# A nanobody against an Acetobacteraceae phosphotransferase

Target phosphotransferase: MTRDGILALIPHQGAMCMLDRVLDWNADRITCESAAHLSDANPLRREGRLGIVCGAEFAFQAAALHGALLAGGVPQRAGYVAAMRLTLVGADRLDDTRFGLLKISSMLELNDPGGLIYGFALQAEDGTALLQGRGTIAFPA

Starting nanobody, numbered sequentially along the chain: QVQLQESGGGLVQPGGSLRLSCAASGSISSFGLVGWYRQPPGKQREWVATISSDDSIDYADSVKGRFAISRDNAKNTVYLQMNDLKPEDTAVYYCNAIRRGRPSWGQGTQVTVSS

All structures and binding changes here came from a model's prediction of each interface, not from measurement.

## The CDR loops near the target's N-terminal segment

The first mutant combined S52M in CDR2 with G101M in CDR3, and the modelled interaction got far weaker. In the starting nanobody, S52 grazed target M1, while G101 made backbone hydrogen bonds with target A8 and V74. The mutant could not be placed reliably. Either methionine may have been too bulky, but their effects could not be separated.

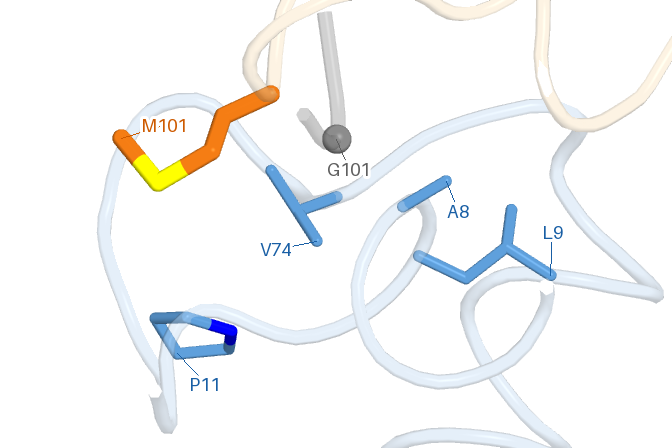
G101M laid onto the earlier pose beside target A8, L9, P11 and V74, with the old residue gray, the new one orange and the target blue. These views use one predicted model apiece and draw its polar contacts as dashes; the discussion ignores those that don't recur across predictions.

G32V in CDR1 with T50A in CDR2 left predicted binding about the same. V32 rested against target G5 and A8, and A50 against target W25, where the original residues had made only glancing contact. Gains and losses elsewhere may have cancelled out, and the starting design remained the current lead.

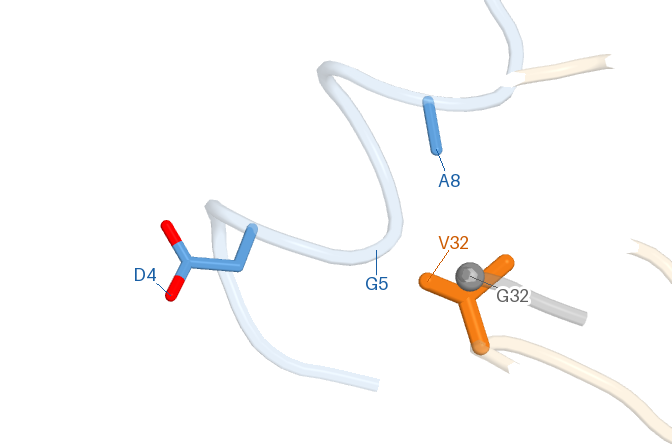
G32V beside target D4, G5 and A8.

Together, S52G and S53A were predicted to be very harmful. The light touch of nanobody S52 on target M1 disappeared, and position 53 had no steady contact before or after. The contacts did not explain so large a loss, though glycine may have loosened CDR2.

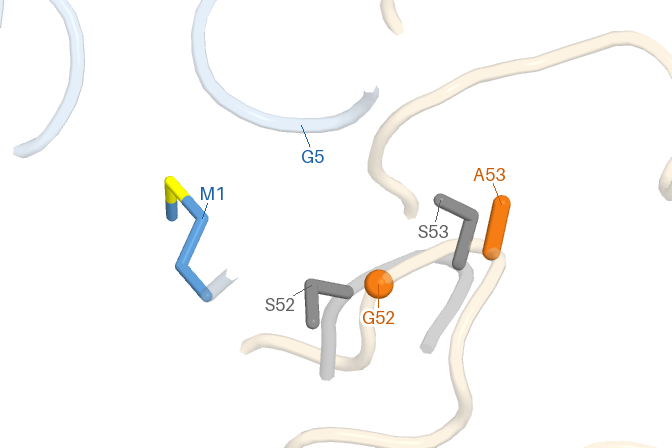
S52G and S53A near target M1 and G5.

R99Q, in CDR3, was predicted to impair binding severely. Arginine and glutamine both just brushed target A8, and the only contact lost was between framework W47 and target N26. The cause remained unclear.

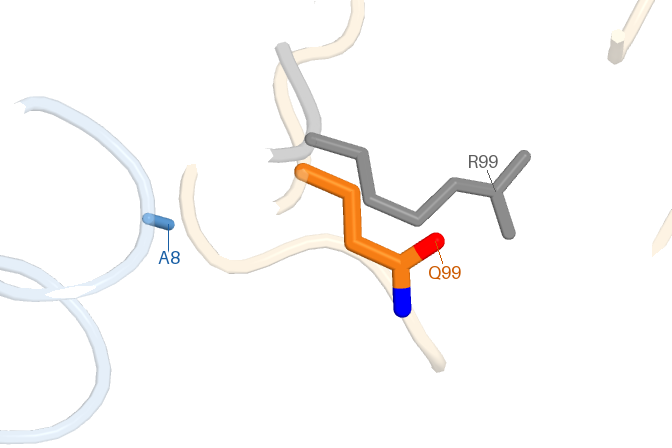
R99Q next to target A8.

With G32A and D54K, the modelled interaction weakened sharply. Nanobody D54 had lain against target T2 and hydrogen-bonded to its backbone, whereas G32 hardly reached target A8. No dependable pose emerged. Replacing a short hydrogen-bond acceptor with a long cation was a plausible cause, though the alanine could have contributed.

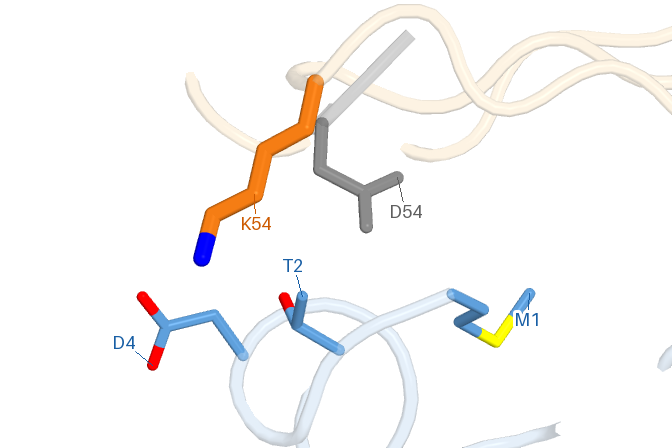
D54K laid onto the earlier pose, with target M1, T2 and D4.

## The W25 strand and the helix bearing A8 and L9

D58E, in CDR2, was predicted to do considerable harm. The aspartate had both packed against target W25 and hydrogen-bonded to it, and glutamate kept only the packing. Backbone bonds from nanobody R100 to target A8 and from G101 to target V74 also went. Since the charge was unchanged, the extra methylene probably put the carboxylate out of position.

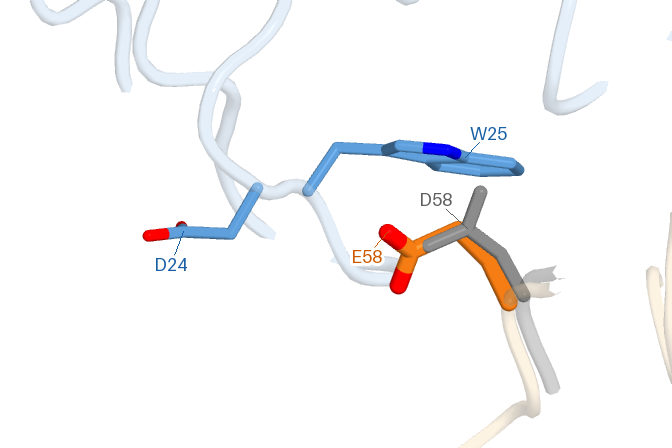
D58E beside target D24 and W25.

R100I made the modelled interaction much weaker. Nanobody R100 had shared a backbone hydrogen bond with target A8, and the mutant had no convincing pose. That bond needs no particular side chain, so the explanation may lie in how a β-branched, hydrophobic residue altered CDR3.

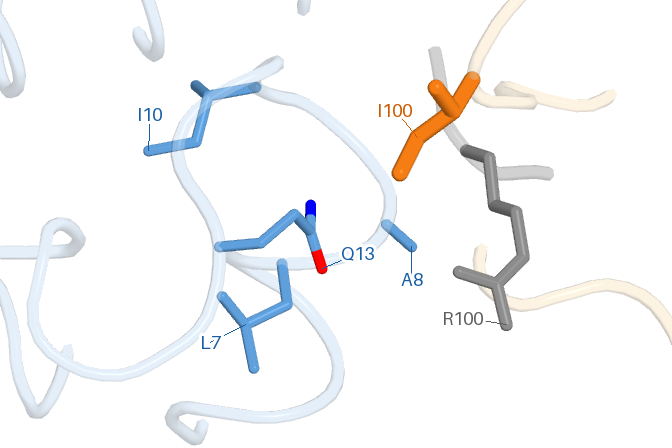
R100I laid onto the earlier pose, with target L7, A8, I10 and Q13.

D58N was predicted to improve binding, and this mutant became the current lead. Asparagine kept the packing and hydrogen bond with target W25 and added a bond to its backbone. An amide has the reach of aspartate but can donate as well as accept, which likely suited this strand, as may the loss of charge near target D24. The gain came even though nanobody D54, R100 and G101 lost their bonds to the backbones of target T2, A8 and V74, respectively.

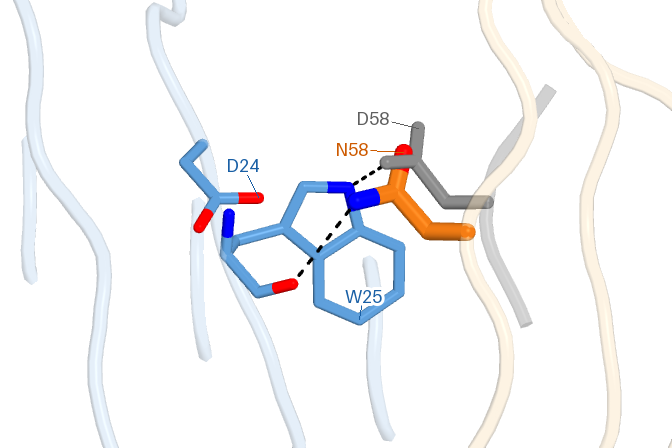
D58N beside target D24 and W25.

On that background, L33V in CDR1 and I98V in CDR3 strengthened the modelled interaction, and both were carried forward. Each valine still leaned on target L9, although position 98 gave up target G72 and nanobody P103 left target G73. Smaller hydrophobic side chains perhaps let the helix settle more comfortably, but neither substitution could be credited alone.

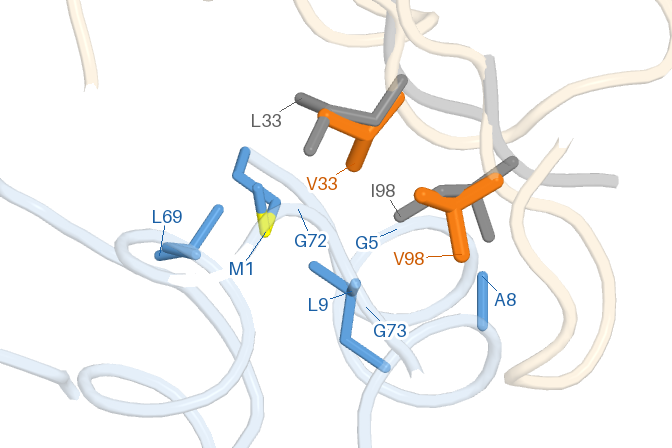
L33V and I98V among target M1, G5, A8, L9, L69, G72 and G73.

## The rim around M1 and D4, and the G72 loop

S52F greatly impaired predicted binding. In the current lead, S52 sat against target M1, and with phenylalanine the complex could not be modelled with confidence. The ring probably lacked room. Size alone would not account for the earlier glycine mutant, so serine may also have supported the loop's shape.

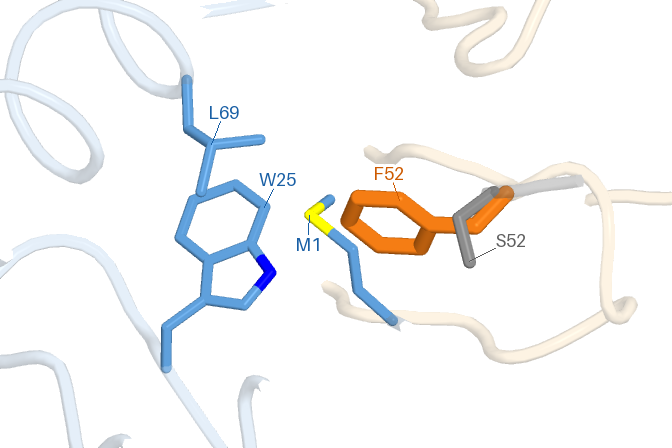
S52F laid onto the earlier pose, with target M1, W25 and L69.

The pair G32P and R102T was predicted to be helpful and joined the current lead. Where glycine had skimmed target G5 and A8, proline packed against target D4 and A8. Nanobody S53 gained a hydrogen bond to D4, and P103 returned to target G73. Position 102 made no lasting contact as either residue, so proline, which adds surface and stiffens a loop, seemed the likelier contributor, although it was never tested alone.

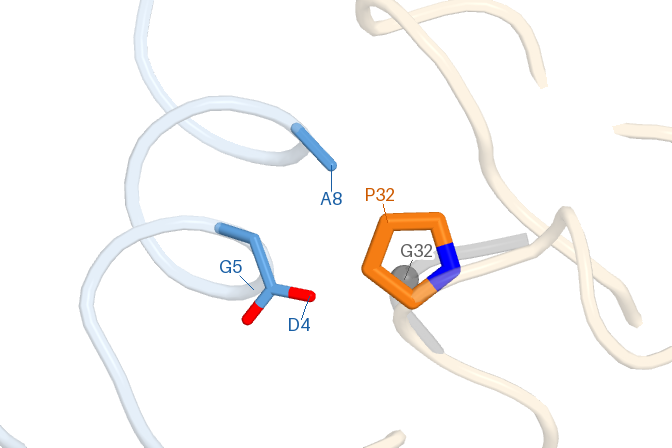
G32P beside target D4, G5 and A8.

When N96R and R100K were introduced, the modelled interaction became far weaker. Nanobody N96 had nestled against target G72 and hydrogen-bonded to its backbone, while R100 by then only grazed target A8. The mutant gave no trustworthy pose. Arginine may have been too long for the close approach to G72, but position 100 had already proved sensitive, so either substitution could have been responsible.

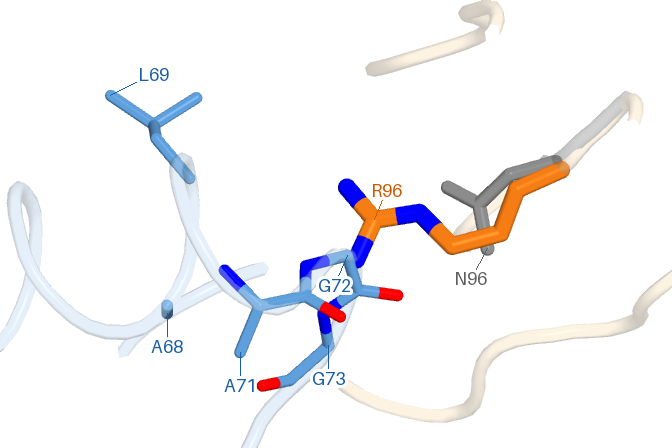
N96R laid onto the earlier pose, with target A68, L69, A71, G72 and G73.

## The tip of CDR2

D54T was predicted to impair binding. Aspartate had hydrogen-bonded to the backbone of target M1 and packed against M1 and T2. Threonine scarcely reached either, and nanobody P103 lost target G73. The carboxylate's geometry or charge apparently suited the start of the target chain better than a hydroxyl did.

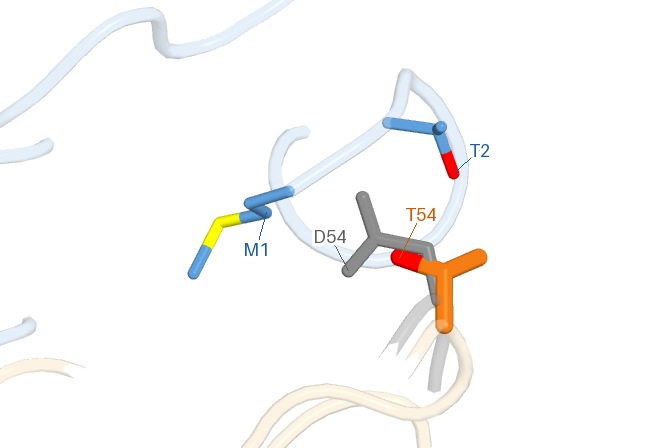
D54T next to target M1 and T2.

Combining V33I with D54Y gave a weaker modelled interaction. Isoleucine added target M1 to the valine's contacts with target G5 and L9, but tyrosine kept only target T2 and lost the bond to M1. Nanobody S56 also lost its bond to the M1 backbone, and P32 came away from target A8. The extra packing seemingly did not repay the disrupted hydrogen bonds, though the substitutions were not separated.

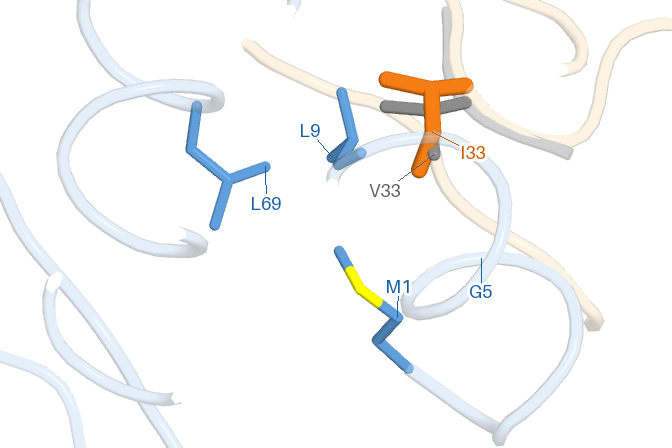
V33I among target M1, G5, L9 and L69.

For S53Y, the predicted effect was harmful. Serine's hydrogen bond to target D4 vanished, and tyrosine found no stable partner. Nanobody P32 also lost D4, although D54 gained a bond to the backbone of target T2. The ring presumably carried its hydroxyl too far out to replace that of serine.

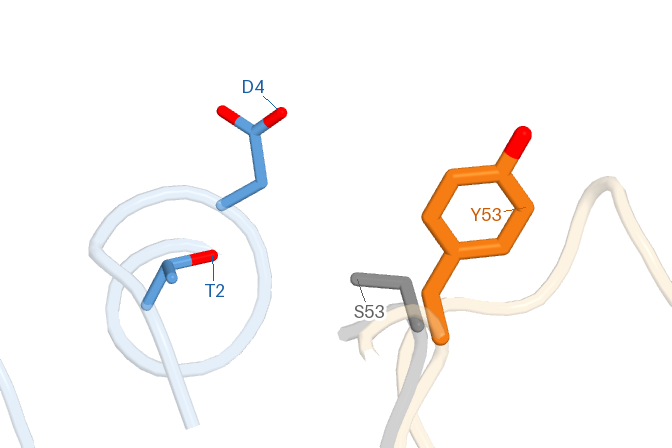
S53Y near target T2 and D4.

## The whole interface

The best design overall carried G32P, L33V, D58N, I98V and R102T. Its interface was confidently predicted, and its modelled interaction was far stronger than that of the starting nanobody.

Final sequence: QVQLQESGGGLVQPGGSLRLSCAASGSISSFPVVGWYRQPPGKQREWVATISSDDSINYADSVKGRFAISRDNAKNTVYLQMNDLKPEDTAVYYCNAVRRGTPSWGQGTQVTVSS

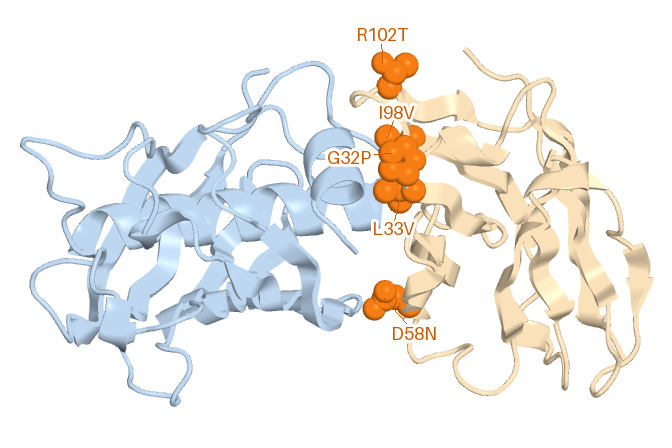
The final complex, with the target pale blue, the nanobody pale orange and the substituted side chains as orange spheres.

Against this target, the predictions favored compact side chains and well-placed hydrogen bonds. Along the helix carrying target D4, A8 and L9, that meant proline at nanobody position 32 and valines at 33 and 98, all introduced in paired substitutions. At target D24 and W25, it meant asparagine at 58, the one gain traced to a single substitution. Around target M1, T2 and D4, it meant the short polar CDR2 residues S52, S53, D54 and S56. In CDR3, N96 and G101 bonded to the backbones of target G72 and A8.

The framework aromatics also carried the interface, with Y37 and W105 at target G72 and W47 against target W25, N26 and L70. None was varied, nor was nanobody D61, which lay near the like charge of target D28.

The predictions argued against bulky residues at nanobody positions 52 and 53, lengthening the acid at 58, and replacing D54. They also cautioned against long side chains at 96 and 101, though only from paired substitutions. Finally, they favored keeping R99 and R100, whose sparse contacts understated their importance in the model.